# Editing a nanobody against a Sel1 repeat protein

The target was a Sel1 repeat family protein from Nitrosomonadales, possibly one domain of a longer chain. The site was a mostly helical surface with a mix of hydrophobic, polar and charged side chains.

Target sequence: MYHNGQGVVSDHAEAVRWWRLAAAQGNVNAQSGLGVMYGNGKGVTRDYVRAHMWFDLGAASGSTDSANNRDLIAKRMTPKQIAEAQRVAAECKNKSFKGCD

Starting nanobody (VHH): QVQLQESGGGLVQAGGSLTLSCAVSGLDGSGGAVGWFRQAPGKEREFVAAIGRFGGRTYYTDSVKGRFTISRDNAKNTVFLQMNSLKPEDTAVYYCAAMALLSTPGIYNPEGYDYWGQGTQVTVSS

Predicted structure:
């Protein structure tokens, strides 16, 4: 891996790929990891709605870190964005975490 | 925008004490965690201590346990590192760093921190 940004981007993109597969299987740590990647824009374009959604799902499965991070990201979101994140989280859970990303 | 400003460094004799401060602005409640790293000449930055926002959980590298204490004043958005029983081996530039979203596995790794201060020199003479 190169020290420059190209190599760093590849590592983050690979982590996102791994976490998407595991999150679709209900893995709470992967759901939390996706939340962080979307919240910081690492390996994906930054997306607070997606970050909040994945943190919400992780929190529902008992992750305290997900709940804490959800509350942090929410401070940077409008009420409309939060409502959308909650809506897509409910849809995602309905689909057993398939096709949510 | 997020800014971190360290202060409190200086020259101290072995056995002495210093308190470092890190003023954090632009992160509501100092983000997910605030940590201290240090870098001696010719060495890589190494983890010293960190404090999480939620519950105030603290983390220390083994070599500073019992000598250093990290704490936070939420009203002032400031994190403190009380360094007691200082040794020449503690000589380094100390950097404050902040993690925007808490990642517990990332606490000990510089790559887990999103924002960094400019550093403050601590020199411990024998």
């Amino acid at each position: 891996m190169y020290h420059n940004g190209q190599g760093v981007v590849s590592d983050h993109a690979e982590a996102v790929r791994w976490w998407r597969l595991a999150a679709a299987q209900g893995n709470v740590n992967a759901q939390s990891g996706l939340g962080v990647m979307y919240g910081n824009g690492k390996g994906v374009t930054r997306d607070y709605v997606r970050a909040h959604m994945w943190f919400d799902l992780g929190a529902a499965s008992g992750s305290t870190d997900s709940a804490n991070n959800r509350d942090l990201i929410a401070k940077r979101m409008t009420p409309k964005q939060i409502a959308e994140a909650q809506r897509v989280a409910a849809e995602c859970k309905n689909k057993s975490f398939k096709g949510c990303d | 925008q997020v800014q971190l400003q360290e202060s409190g460094g200086g020259l101290v004799q072995a056995g002495g004490s210093l308190t470092l401060s890190c003023a954090v602005s632009g992160l509501d409640g100092s983000g997910g965690a605030v940590g201290w790293f240090r870098q001696a000449p010719g060495k890589e930055r190494e983890f010293v201590a960190a404090i999480g926002r939620f519950g105030g959980r603290t983390y220390y590298t083994d070599s500073v346990k019992g000598r250093f204490t990290i704490s936070r004043d939420n009203a002032k958005n400031t994190v403190f590192l009380q360094m007691n029983s200082l040794k020449p081996e503690d000589t380094a530039v100390y950097y404050c760093a902040a993690m925007a979203l808490l990642s517990t596995p990332g606490i000990y790794n510089p790559e887990g921190y999103d924002y960094w201060g400019q550093g403050t020199q601590v020199t411990v003479s024998s």

All structures and outcomes here were computed, with each edit judged from a predicted interface and nothing measured. Numbering runs sequentially along each chain and follows no antibody scheme.

## Trial 1: Asp114Thr

The nanobody's Asp114, in CDR3, became threonine. It had no assignable contacts, because the starting design could not be placed reliably on the target. The predicted effect was negative. Placement stayed uncertain, leaving no structural explanation, and the edit was dropped.

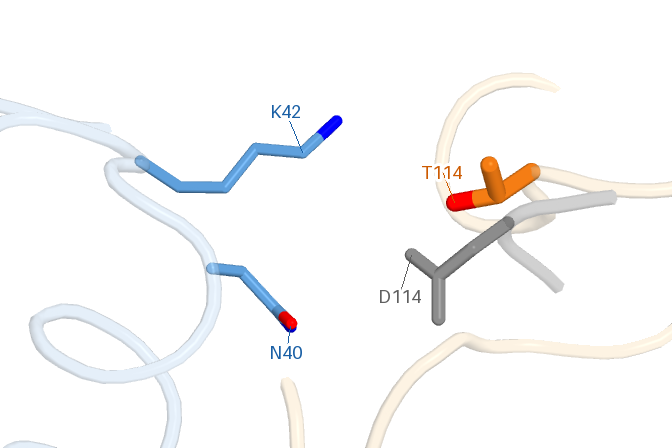
Asp114Thr with target Asn40 and Lys42, showing the old side chain in gray, the new one in orange and target residues in blue. Each close-up shows one of several predicted models, with close polar atoms joined by dashes; the text goes by what most predictions agree on, which may be fewer bonds.

## Trial 2: Leu27Met and Leu101Asp

Two leucines without known partners changed, Leu27 in CDR1 and Leu101 in CDR3. This variant was expected to be a weaker binder than the start. It also lacked a dependable pose, so neither edit could be singled out.

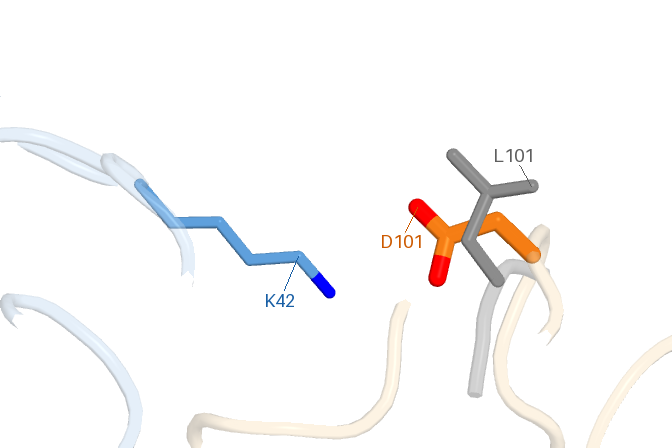
Leu101Asp with target Lys42, the old binder laid onto the new pose.

## Trial 3: Asp28Asn and Asp114Val

These edits removed negative charges from CDR1 and CDR3, at positions with no established contacts. Again the predicted effect was negative. The binding geometry remained unresolved and offered no reason.

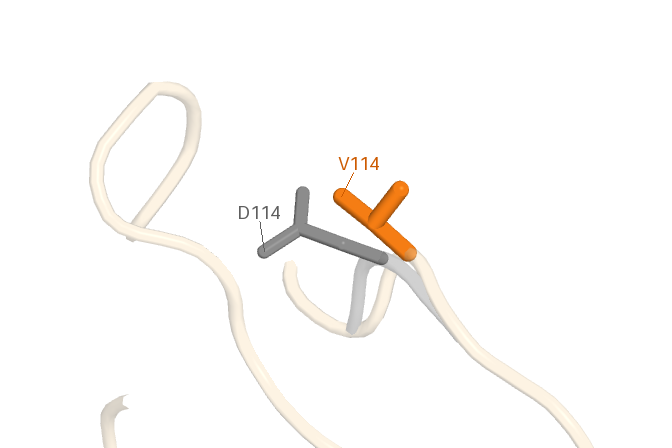
Asp114Val, the old binder laid onto the new pose, with no target residue close enough to draw.

## Trial 4: Leu102Glu

Glutamate replaced CDR3's Leu102, whose partners were still undefined. The result was expected to be a weaker binder, and it found no reliable pose either.

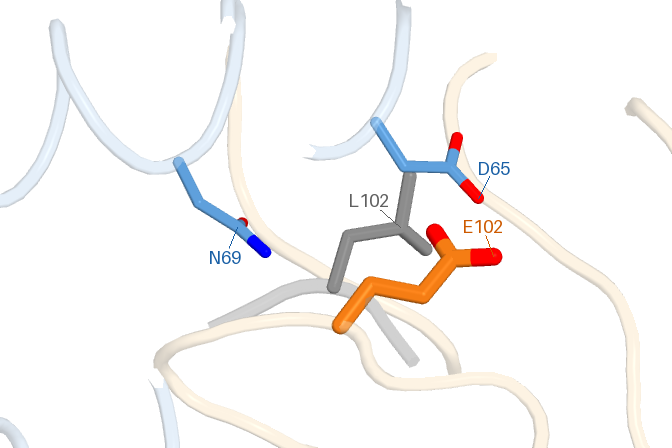
Leu102Glu with target Asp65 and Asn69.

## Trial 5: Phe54Leu and Thr104Ile

Phe54 in CDR2 lost its ring and Thr104 in CDR3 its hydroxyl. Neither had contacts that could be trusted. The pair had a negative predicted effect, which the still uncertain pose could not explain. The start remained the best design so far.

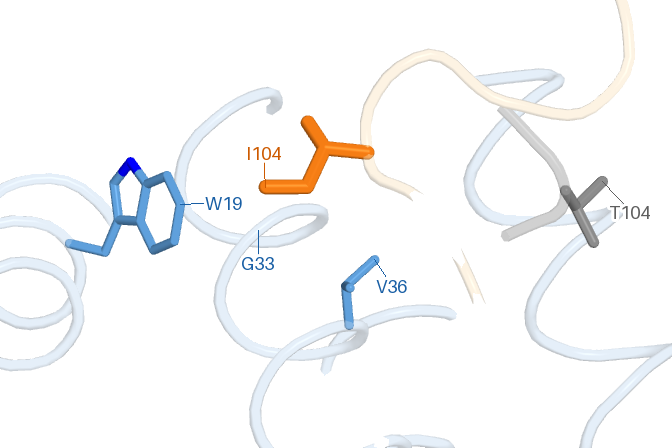
Thr104Ile with target Trp19, Gly33 and Val36, the old binder laid onto the new pose.

## Trial 6: Gly31Phe

In CDR1, Gly31, with no known contacts, became phenylalanine. This design was expected to be a much stronger binder and became the best design so far. A credible pose emerged, yet Phe31 only grazed target Leu72. So little contact hardly explained the gain, and replacing a flexible glycine may have acted through loop shape.

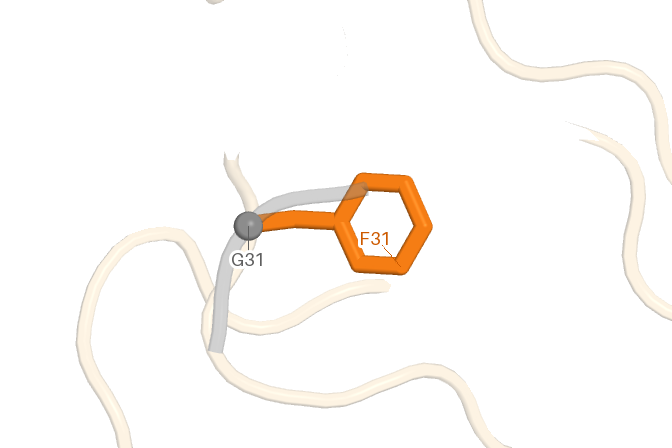
Gly31Phe, with no target residue close enough to draw.

## Trial 7: Leu102Arg

Arginine replaced Leu102, which lay against target Asp65 and made a backbone hydrogen bond to Asn69. The predicted effect was strongly negative, and the edit was discarded. The pose became unreliable. Although an acidic neighbor might suit arginine, this design apparently could not exploit it.

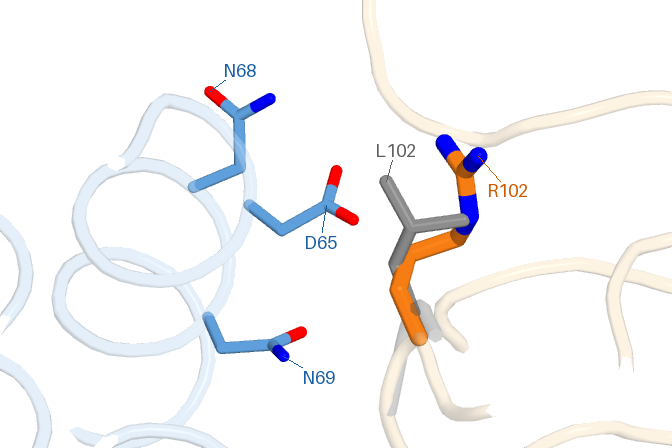
Leu102Arg with target Asp65, Asn68 and Asn69.

## Trial 8: Gly52Leu and Ser103Tyr

Gly52 in CDR2 had no persistent target contact, while Ser103 in CDR3 just brushed Asp65. With leucine and tyrosine in their places, the nanobody was expected to be a far stronger binder, and both edits were kept.

Tyr103 settled against target Trp19, Ser32 and Gly33, whereas Leu52 found no lasting partner and the binder's Arg53 stopped packing on Leu72. Small residues on a helix can leave room for an aromatic ring, so tyrosine was the likelier contributor, though it was not tested alone.

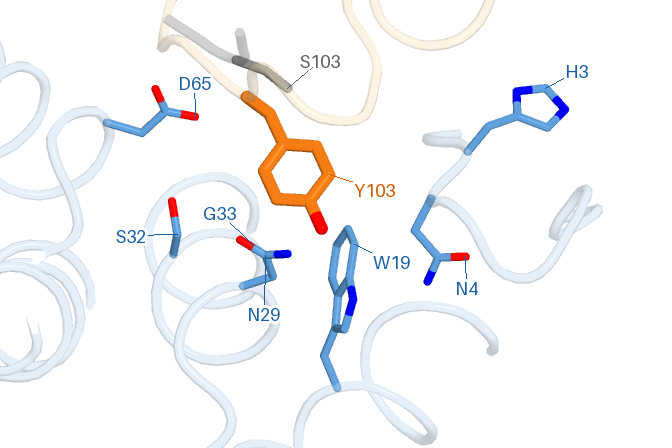
Ser103Tyr with target residues including Trp19, Asn29, Ser32 and Gly33.

## Trial 9: Asn109Lys and Gly112Lys

Lysines replaced Asn109 and Gly112, CDR3 residues that did not consistently touch the target. The predicted effect was large and negative, so neither was retained. The nanobody lost its well-defined placement. Added charge or the loss of glycine's flexibility may have disturbed the loop, but the contacts did not say.

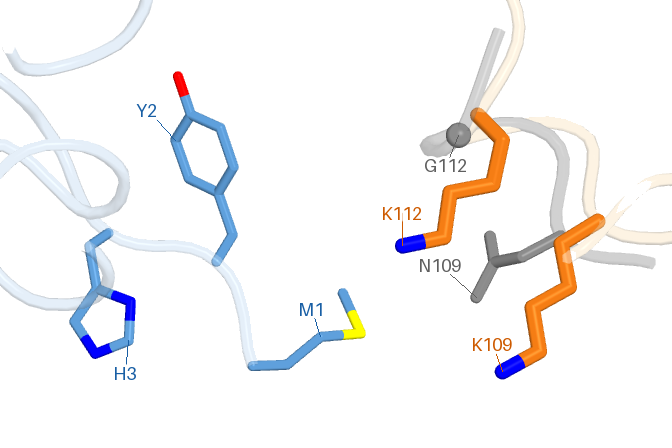
Asn109Lys and Gly112Lys with target Met1, Tyr2 and His3.

## Trial 10: Leu102Arg and Glu111Lys

Leu102, still against target Asp65 and backbone-bonded to Asn69, again became arginine. Glu111, which skimmed target Val8 and Val9, became lysine. This time the predicted effect was positive, giving a new best design so far.

Arg102 kept the backbone bond, formed a salt bridge with Asp65, hydrogen-bonded to Thr64 and packed against Asp65 and Asn68. Lys111 merely grazed target Met1. Elsewhere, Tyr103 gained a hydrogen bond to the backbone of Asn29, Thr104 packed on Asp65, and the binder's Arg53 no longer sat near the like-charged target Lys75. Tyr103 may have steadied the loop enough for arginine to work, but Leu52 and Lys111 also distinguished this design from trial 7.

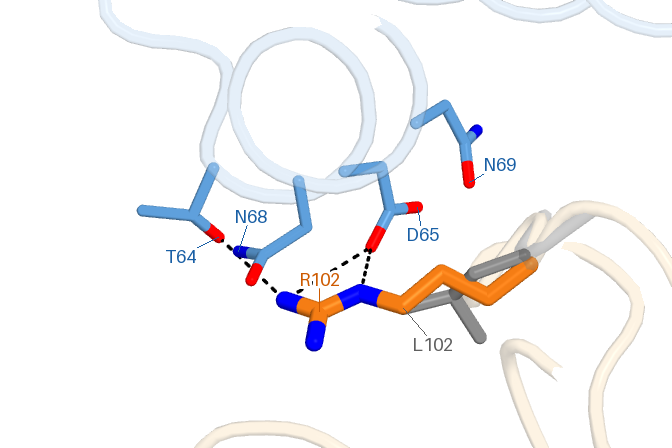
Leu102Arg with target Thr64, Asp65, Asn68 and Asn69.

## Trial 11: Phe54Tyr and Tyr113Phe

Phe54, resting on target Asn68, gained a hydroxyl, while CDR3's Tyr113, with no regular target contact, lost one. The predicted effect was about neutral, and the edits were not kept. Tyr54 still rested on Asn68 and Phe113 remained unengaged, suggesting that neither hydroxyl mattered much here.

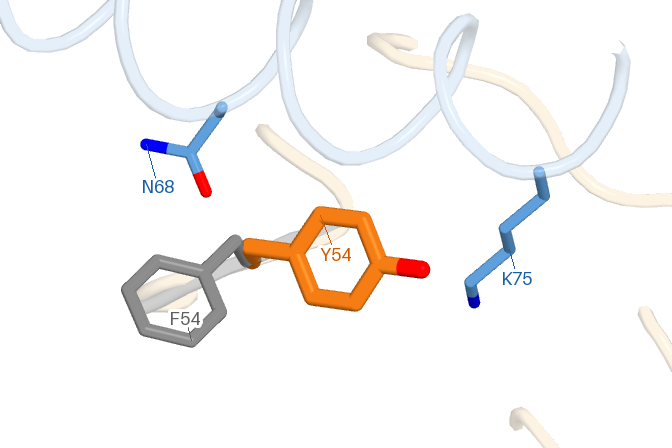
Phe54Tyr with target Asn68 and Lys75.

## Trial 12: Phe54Trp

The same Phe54, against Asn68, was enlarged to tryptophan. A much weaker binder was expected, and the edit was set aside. Trp54 reached both Asn68 and Leu72, but Arg102 lost its packing on Asn68 and Thr104 its packing on Asp65. The larger ring probably crowded CDR3, costing more than its extra contact returned.

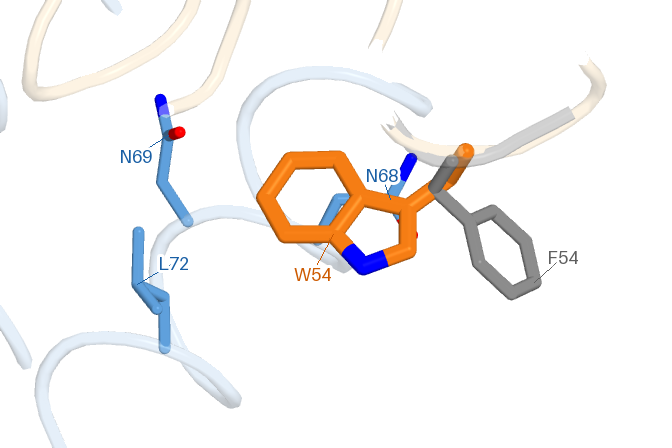
Phe54Trp with target Asn68, Asn69 and Leu72.

## Trial 13: Leu27Asp and Leu101Ile

Leu27, lightly touching target Arg76, became aspartate. Isoleucine replaced Leu101, which nestled among target Val36, Gly39, Phe55, Asn69, Leu72 and Ile73. The predicted effect was sharply negative, and no trustworthy pose survived. Isoleucine branches closer to the backbone than leucine and may have fitted this largely hydrophobic patch poorly, though Asp27 could also have contributed.

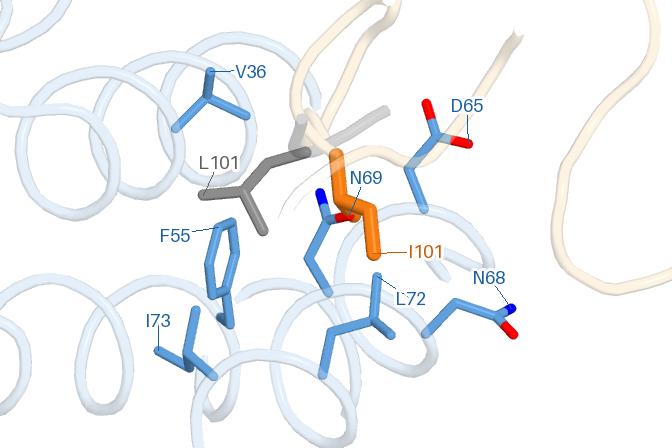
Leu101Ile with target residues including Val36, Phe55, Leu72 and Ile73, the variant laid onto the earlier design's pose.

## Trial 14: Ser30Asp and Leu101Ile

Leu101, in that same patch, again became isoleucine, now alongside aspartate at CDR1's Ser30, which grazed target Leu72 and Arg76. This variant too was expected to be a far weaker binder, and Leu101 stayed. The pose was again uncertain. The shared isoleucine was the natural suspect, but both trials also added an acid to CDR1, so neither isolated it.

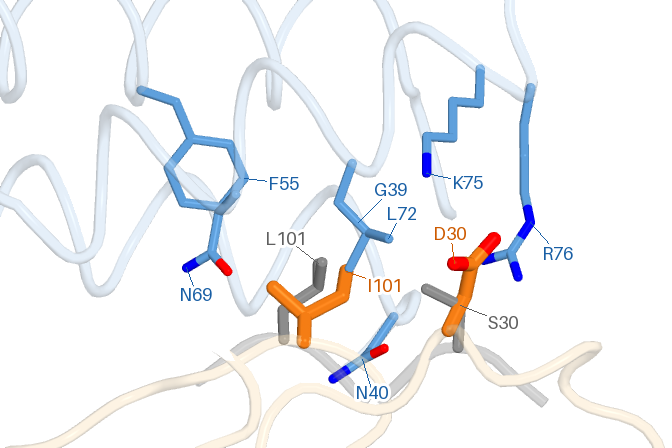
Leu101Ile and Ser30Asp with target residues including Phe55, Leu72, Lys75 and Arg76.

## Trial 15: Phe31Gly and Phe54Tyr

Phe31, in slight contact with target Leu72, reverted to glycine, and Phe54, on Asn68, became tyrosine. The combination was expected to be a stronger binder and took over as the best design so far.

Gly31 brushed Asn68 and Leu72, and Tyr54 stayed on Asn68. The binder's Asp28 now packed on Leu72, which Leu101 no longer did. Since Tyr54 had been part of a neutral pair in trial 11, the reversion may have mattered more, perhaps by letting CDR1 settle differently. Phe31 had helped the starting design but was apparently dispensable once CDR3 had changed.

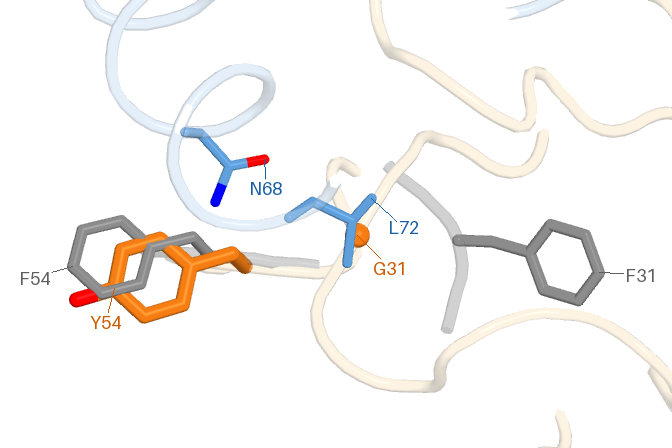
Phe54Tyr and Phe31Gly with target Asn68 and Leu72.

## Trial 16: Arg102Leu and Tyr103Asn

Leucine replaced Arg102, the salt-bridge partner of target Asp65. Asparagine replaced Tyr103, which covered Trp19, Asn29, Ser32 and Gly33. The predicted effect was heavily negative, and both edits were rejected.

The pose shifted. Leu102 kept its Asp65 packing and backbone bond to Asn69, but Asn103 only skimmed Asp65. Asp28, Thr104 and Pro105 lost packing, and Arg53 returned to Leu72, near the like-charged Lys75. Losing the salt bridge and the aromatic ring together probably loosened the whole interface.

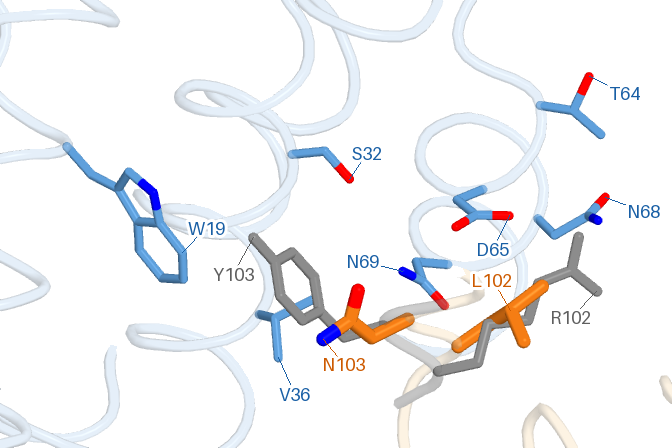
Arg102Leu and Tyr103Asn with target residues including Trp19, Ser32, Asp65 and Asn69.

## Trial 17: Gly32Glu and Arg102His

The binder's Gly32, in CDR1 and just touching target Asn68, became glutamate, while Arg102, paired with Asp65, became histidine. The variant was expected to be a much weaker binder and was not kept.

Glu32 found no stable partner. His102 retained the Asp65 packing and backbone bond but lost the salt bridge and the Asn68 contact. The pose moved, and Asp28 and Thr104 lost packing. Shorter and mostly uncharged, histidine was probably a poor substitute, though Glu32 may have shared the cost.

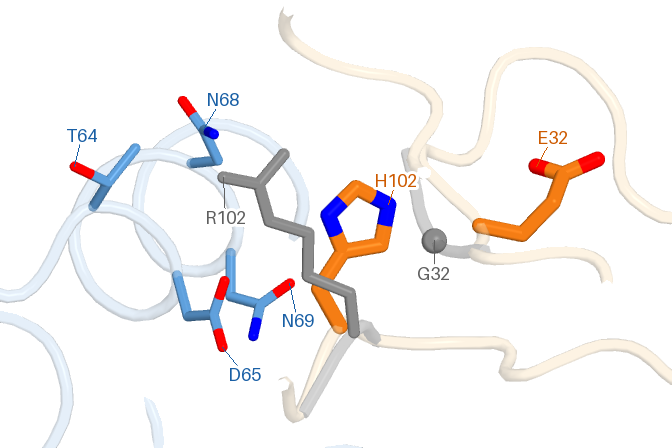
Arg102His and Gly32Glu with target Thr64, Asp65, Asn68 and Asn69.

## What this target wants from a binder

The best design overall came from trial 15 and carried Gly52Leu, Phe54Tyr, Leu102Arg, Ser103Tyr and Glu111Lys. It had a confidently modelled interface and was expected to be a far stronger binder than the start.

Final sequence: QVQLQESGGGLVQAGGSLTLSCAVSGLDGSGGAVGWFRQAPGKEREFVAAILRYGGRTYYTDSVKGRFTISRDNAKNTVFLQMNSLKPEDTAVYYCAAMALRYTPGIYNPKGYDYWGQGTQVTVSS

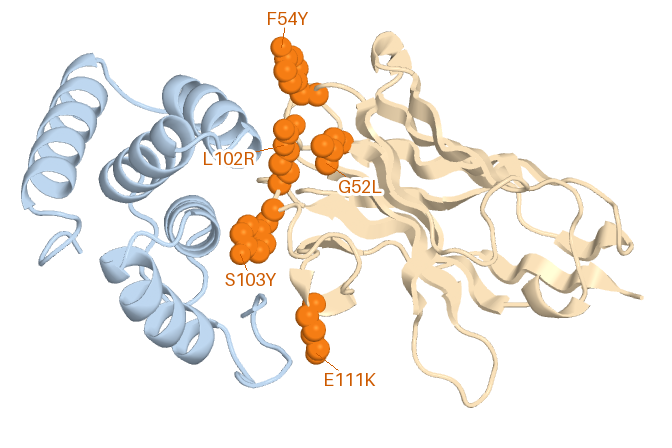
The final complex, with the target pale blue, the binder pale orange and side chains that differ from the start as orange spheres.

The predictions favored an interface carried by CDR3 positions 101 to 105. At 101 they favored leucine, against target Val36, Gly39, Asn40, Asn69 and Ile73. At 102 they favored arginine's long, positive side chain paired with Asp65, though only alongside other edits. Position 103 suited tyrosine, its ring lying over Trp19, Ser32 and Gly33, with a hydrogen bond to Asn29's backbone. Thr104 hydrogen-bonded to Asp65, and Pro105 rested on Asn29.

Outside CDR3, the modelled interface suited phenylalanine or tyrosine at 54, against Asn68, while the binder's Asp28 packed on Leu72 and formed a salt bridge with Lys75.

The predictions argued against tryptophan at 54. Less certainly, because those edits came in pairs, they disfavored isoleucine at 101, giving up the established Arg102 or Tyr103, adding acids to CDR1, and placing lysines at 109 and 112.